# Fitting a minibinder to a helical face of a DUF4398 protein

A methionine, presented on the side of a helix, sat at the middle of the site we are going to look at. It belonged to our target, a bacterial DUF4398 domain-containing protein, and against it lay a helical minibinder of 64 residues. Every structure here was predicted, and every effect comes from a computed assessment of the interface rather than a measurement.

The target sequence: MQLFNQKVINKSLLVVSFMFLSSCAAVKDPLGLYKITQIRVDAEAIFRRQNSIVSEVMILTMDEESSVLSDAEQEMLDACVELNAYAIRIRDKLGEDLRAQQRVLNSLDECNVATRKLEELVRTGEY

The starting binder: MKEVIRLSKEVLELLAAPDSTREQIPEFLRKVMKAGRTASPEVKEALKGFAYDTFEGFSNKLFN

Predicted starting complex, target first:
């Protein structure tokens, strides 16, 4: 009998909780927390990926420069500027800047596309 | 050859410095590689290894 009263009370708490949480906190906070956690994991991986491909380009172009590789590398670095700044800031500081996180999120696709483009040029030798 | 050694030393100092700008490491390393274009094949192979190890060390310094 008391368990059924608990179910009725829980339904009322759900409605109140939804109204309370719908103001701004719960819907944005759980999704925002997940994206923030994923950004931190991805920032290190993408930064290491960029360093790996830049080192390879440096080695490949030691004896002869390639404007194709140089232009693609610069395009990658430009596209990934916000992610690279964020990765360094995470290591140097514990605090988070929500505006910087949004700039990183907005640039992720462009950064990944430019990185894959450079990696493809290196892989195929079309430079 | 003296230019390669000097520039390589600058790269190592940047890696060791706690307050160096992290954008300088790729810039100076590229100068080392360009200066090494006239070096012997043995020195060129050493410079390729140096470039690879420098970027590995840079990543590890930031995240380890």

That methionine was the target's M58, and the binder's second helix covered it. The binder's third helix ran along the target from M62 and an acidic loop at one end to F47 at the other. Each trial made one mutation in the best design so far, which I'll call the baseline, and was compared with it.

## The central helix and its flanks

Trial 1, R22D in the binder's second helix, left computed binding about where it was. The arginine had sat close to the target's R91, positive beside positive. Aspartate turned that into a salt bridge and rested against the target's I88, while binder L62 reached target A87. Attractive as that looked, it brought no clear gain, and R22 stayed.

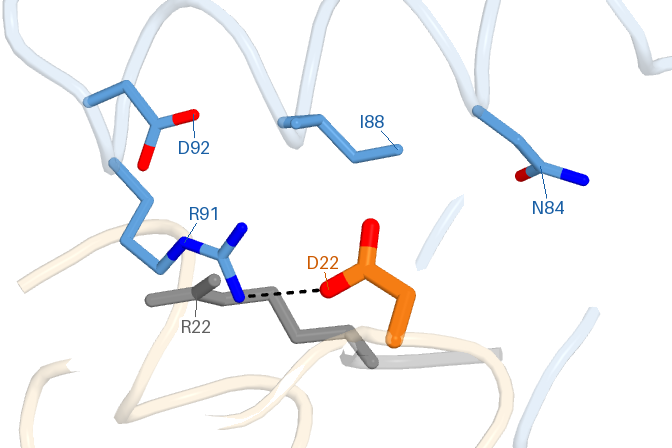
R22D near target I88 and R91, with the old side chain in gray, the new one in orange and target residues in blue. Only one of the repeated predictions is pictured each time, with dashes for its possible hydrogen bonds; a bond that most other predictions lack is treated as absent in the text.

Trial 2 made Y52M in the third helix, and the design was predicted to bind about as well as before. Tyrosine had only grazed the target's S55, whereas methionine lay against its I59. That hydrophobic contact apparently added little, so the baseline stood.

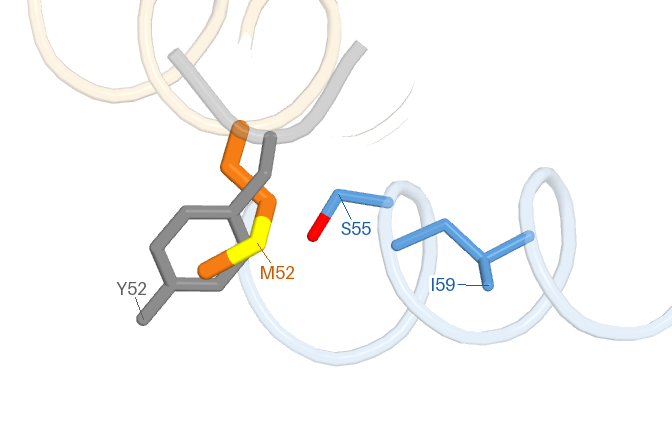
Y52M beside target S55 and I59.

With L29E in trial 3, computed binding went down sharply. This second-helix leucine had rested on the target's M58. The mutant could not be placed reliably on the target, so I can't describe its contacts. A likely explanation is the cost of burying a charge against a nonpolar side chain. The leucine was kept.

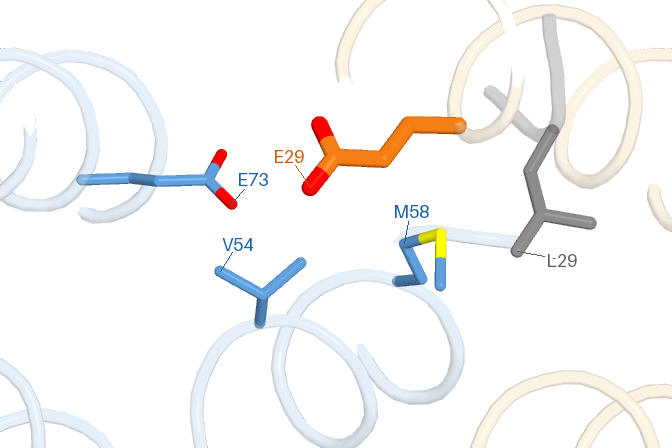
L29E with target V54, M58 and E73.

Trial 4, Y52R, was predicted to bind better. Where tyrosine had hardly met the target, arginine lay along its I59 and formed a salt bridge with its E56. Methionine had also reached I59 without benefit, which suggests that the charged tip made the difference in this design. Y52R entered the baseline.

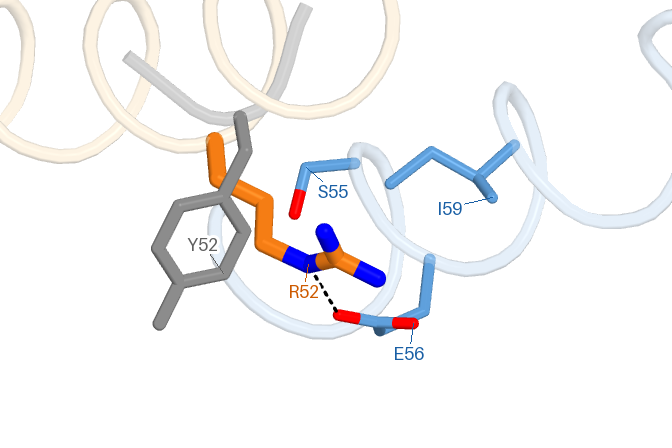
Y52R with target S55, E56 and I59.

## The acidic loop and the opposite end

In trial 5, G36M in the second helix sent computed binding down. Glycine had only brushed the target's M62, and the much larger methionine did no more. The contacts don't explain the loss, and the mutation was dropped.

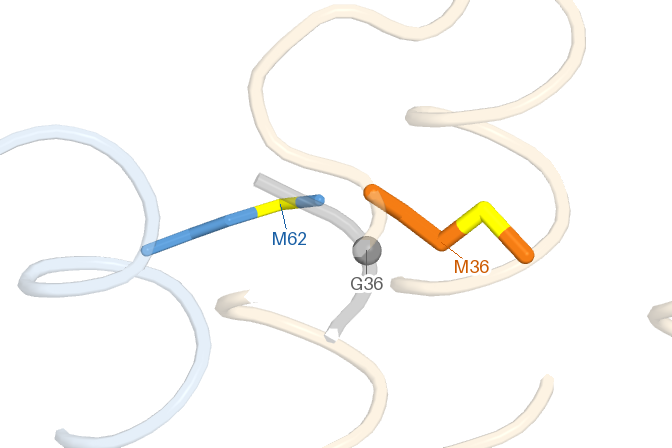
G36M next to target M62.

Trial 6 introduced K48M in the third helix, and this design was predicted to bind far worse. Lysine had lain across the target's I59 and M62, a reminder that its long carbon chain can serve as a hydrophobic surface. Methionine kept only I59. Losing M62 may have been the cost, and lysine remained.

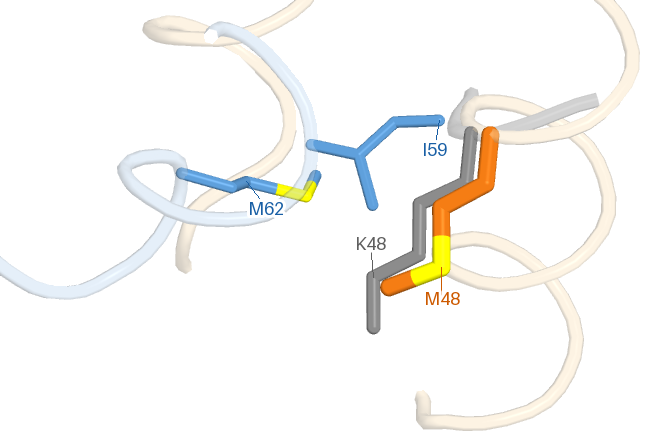
K48M with target I59 and M62.

Trial 7 was F63K, near the binder's C terminus, and computed binding fell. The ring had nestled among the target's A43, E44, F47 and A87, while lysine merely skimmed its R48. The salt bridge from binder R52 to target E56 disappeared too. This largely nonpolar patch probably suited a broad ring more than a flexible, charged chain, and F63 was retained.

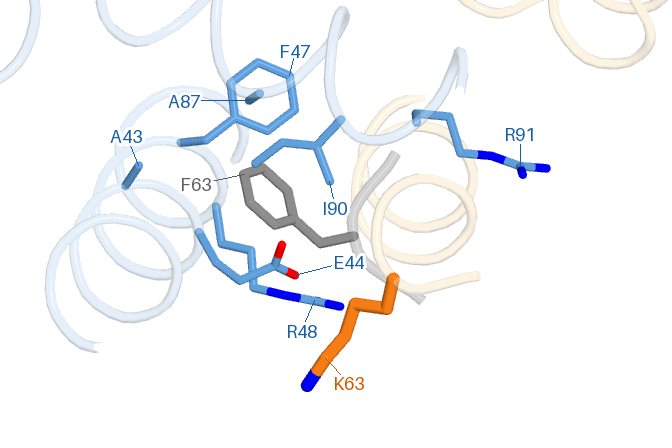
F63K among target A43, E44, F47, R48 and A87.

R37N, in trial 8, was predicted to bind worse. From the second helix, arginine had leaned on the target's M62, hydrogen bonded to that residue's backbone and paired with its E65. Asparagine, shorter and neutral, kept only the packing. Elsewhere, binder S20 gained a backbone hydrogen bond to target R91, and binder R22 met target F47 and N51, but these apparently did not compensate. The baseline was unchanged.

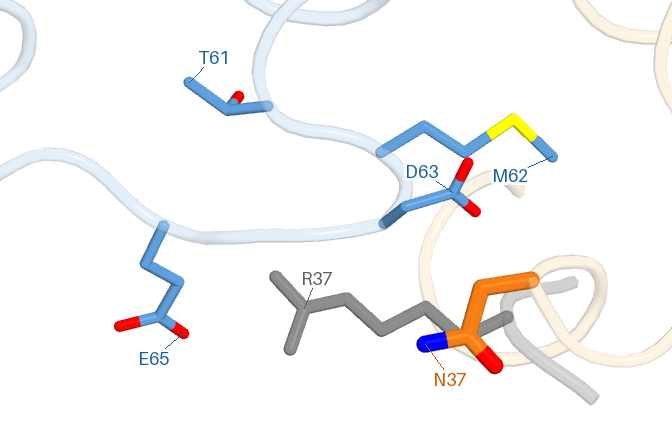
R37N beside target M62, D63 and E65.

Trial 9 tried K48I, and computed binding dropped steeply. Like methionine at this position, isoleucine held on to the target's I59 and lost its M62, and a new contact between binder L62 and target I88 did not rescue it. Lysine's reach seemed to matter more than added hydrophobicity in this baseline, so K48 stayed.

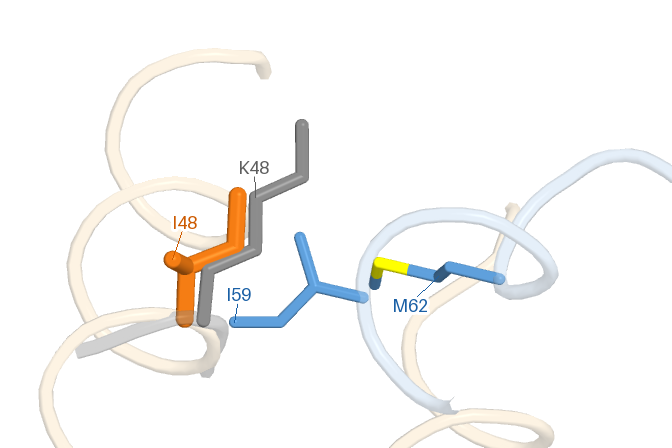
K48I with target I59 and M62.

The N60Y design of trial 10 was predicted to bind worse. Asparagine, late in the third helix, had hydrogen bonded to the target's R48, which tyrosine scarcely reached. Binder S20 and R22 picked up the same contacts as in trial 8, again without a net benefit. The small amide was probably the better placed partner for R48, and it was kept.

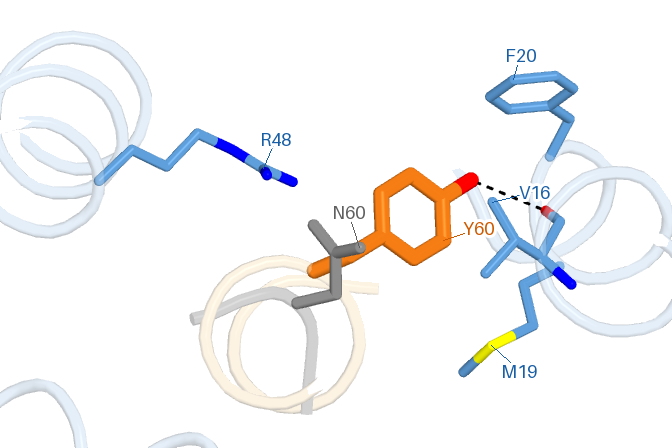
N60Y with target V16, M19, F20 and R48, the old binder laid onto the new pose.

Trial 11 made K44R in the third helix, and computed binding went down. Lysine and arginine both rested on the target's M62 and formed a salt bridge with its D63, so the contacts offer no explanation. Keeping the charge was not enough, and the mutation was set aside.

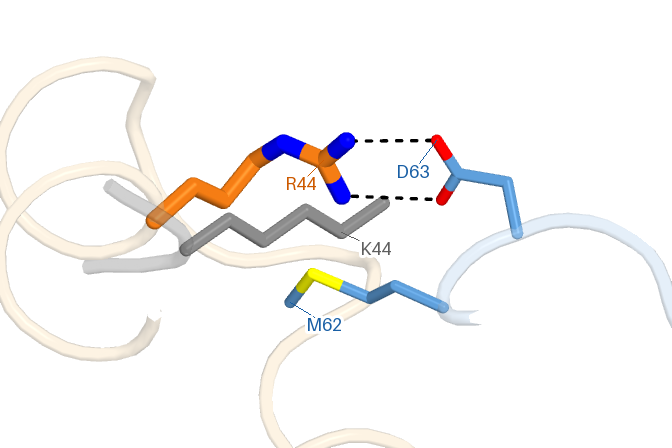
K44R beside target M62 and D63.

## The hydrophobic middle

F55M, in trial 12, was predicted to bind better. In the third helix, phenylalanine had covered the target's N51, V54, S55 and M58, and methionine kept all but M58. Meanwhile, binder P18 and S20 gained backbone hydrogen bonds to target R91, and binder R22 settled against target F47. A slimmer, more flexible side chain may have let the binder seat differently, although similar contacts had appeared in losing designs. The baseline now carried Y52R and F55M.

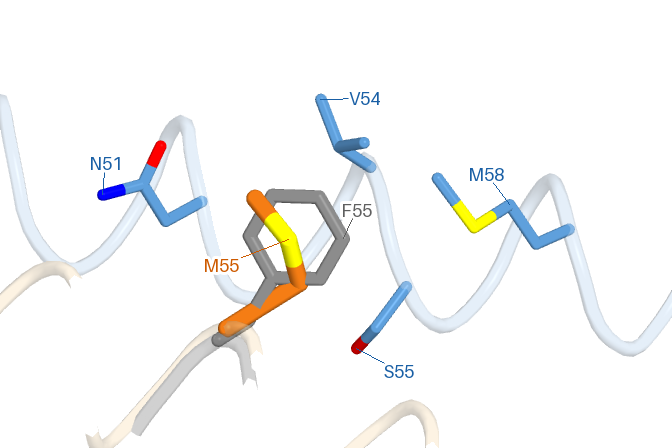
F55M with target N51, V54, S55 and M58.

Trial 13 brought P26M to the second helix, and computed binding went up. Proline had made only glancing contact with the target's V54 and M58, while methionine packed against both. Binder F63 also reached target R48, though the backbone bonds to target R91 were lost, as was a contact between binder R22 and target N84. Fuller coverage of the nonpolar middle plausibly outweighed those losses. P26M was carried forward.

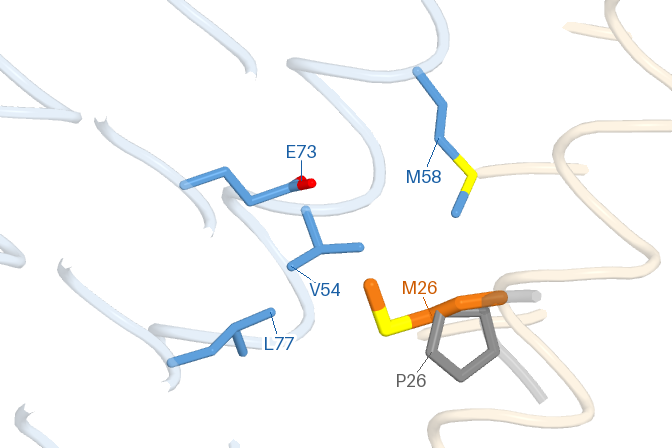
P26M with target V54, M58, E73 and L77.

After R30L in trial 14, computed binding hardly moved. This second-helix arginine had lain on the target's M58 and paired with its E73. Leucine gave up the salt bridge and only brushed M58, so those contacts seemed dispensable here. With nothing gained, R30 remained.

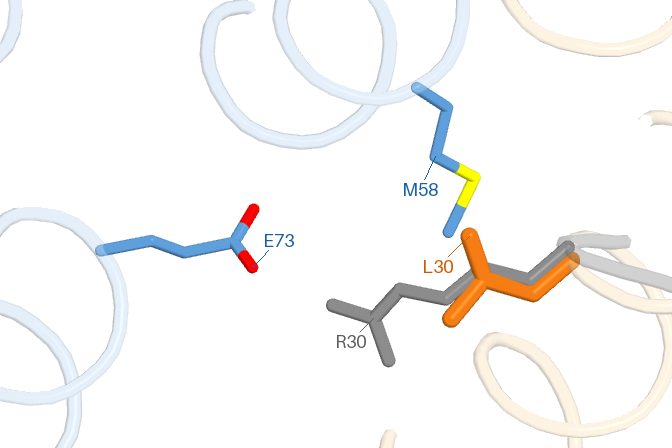
R30L near target M58 and E73.

Trial 15 repeated K48M, and the design was predicted to bind about as well as the baseline. By now, lysine touched only the target's I59, and methionine did the same, although binder F63 lost its contact with target R48. Compare trial 6, where the same mutation had removed a contact with target M62. This time there was no such contact to lose, which may explain the difference. The mutation was not adopted.

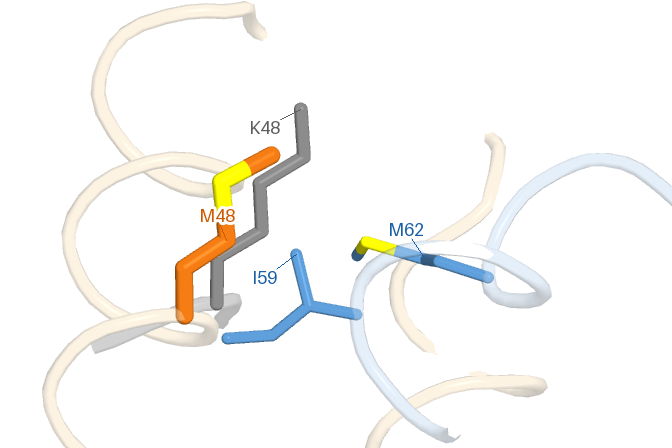
K48M in the later baseline, with target I59 and M62.

## Along the binder's third helix

Trial 16 made L62F, and computed binding rose. Leucine had touched the target's F47 and R91, and phenylalanine kept both while extending to its A87 and I88. Next door, binder F63 gained target A43 and I90 and left R48. Binder S20 regained its backbone bond to target R91, while binder R22 came off target F47. The larger ring probably filled this nonpolar patch more completely, and L62F joined the baseline.

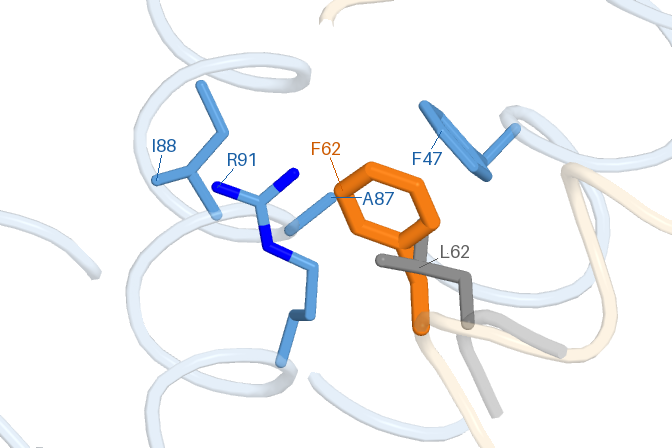
L62F among target F47, A87, I88 and R91.

With F63I in trial 17, the design was predicted to bind worse. The ring had contacted the target's A43, E44, F47, A87 and I90, whereas isoleucine met only its R48. Binder R22 returned to target F47, but binder M26 lost target L77 and binder M55 lost target V54. Taken with the lysine result, this suggests that the position needed the ring's size and shape as well as its hydrophobicity. F63 stayed.

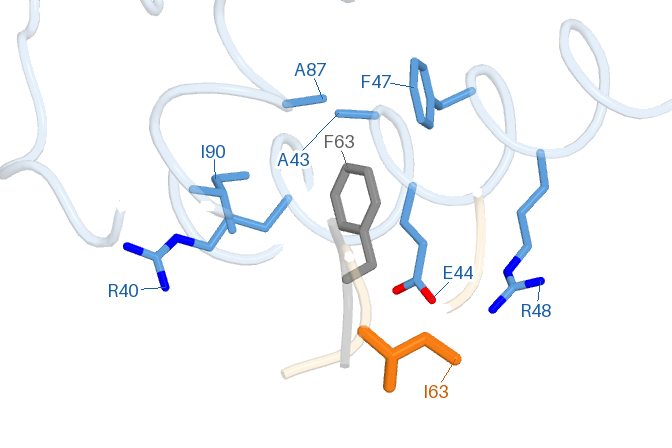
F63I among target A43, E44, F47, R48, A87 and I90.

Trial 18, R52M, left computed binding essentially level. Methionine preserved the contact with the target's I59 and gave up the salt bridge to its E56. Whatever that bridge had contributed in trial 4, it seemed to matter less now, perhaps because packing elsewhere had improved. The baseline kept its arginine.

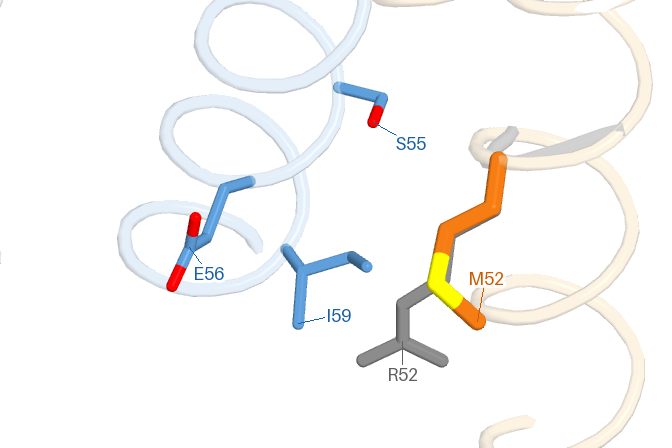
R52M with target S55, E56 and I59.

## The whole interface

The best design overall combined Y52R, F55M, P26M and L62F. It was predicted to bind far better than the start, and its interface was modelled with confidence.

Its sequence: MKEVIRLSKEVLELLAAPDSTREQIMEFLRKVMKAGRTASPEVKEALKGFARDTMEGFSNKFFN

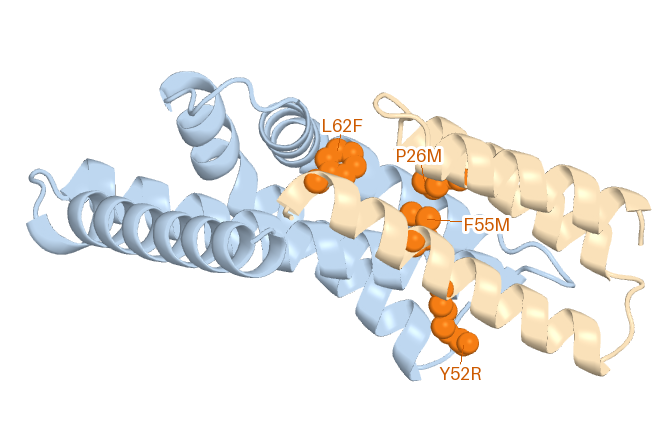
The final complex, with the target in pale blue, the binder in pale orange and the side chains that differ from the start as orange spheres.

So what did this target want from a binder? In the middle, the predictions favored nonpolar side chains over the target's V54 and M58: methionine at binder position 26, leucine at 29, and methionine rather than phenylalanine at 55. Around the target's F47 and A87, they favored aromatic rings at both binder positions 62 and 63.

Toward the acidic loop, they favored long, positive side chains, with binder R37 pairing with target E65 and binder K44 with target D63. Asparagine at binder position 60 suited the target's R48. The advantages of binder K48 and R52 depended on the surrounding design, and salt bridges from binder positions 22 and 30 made little computed difference.

The predictions argued against a negative charge at binder position 29, methionine at 36, a short neutral residue at 37, arginine at 44 and tyrosine at 60. They also disfavored giving up the ring at 63, or replacing the binder's K48 with a nonpolar residue while that lysine still reached the target's M62.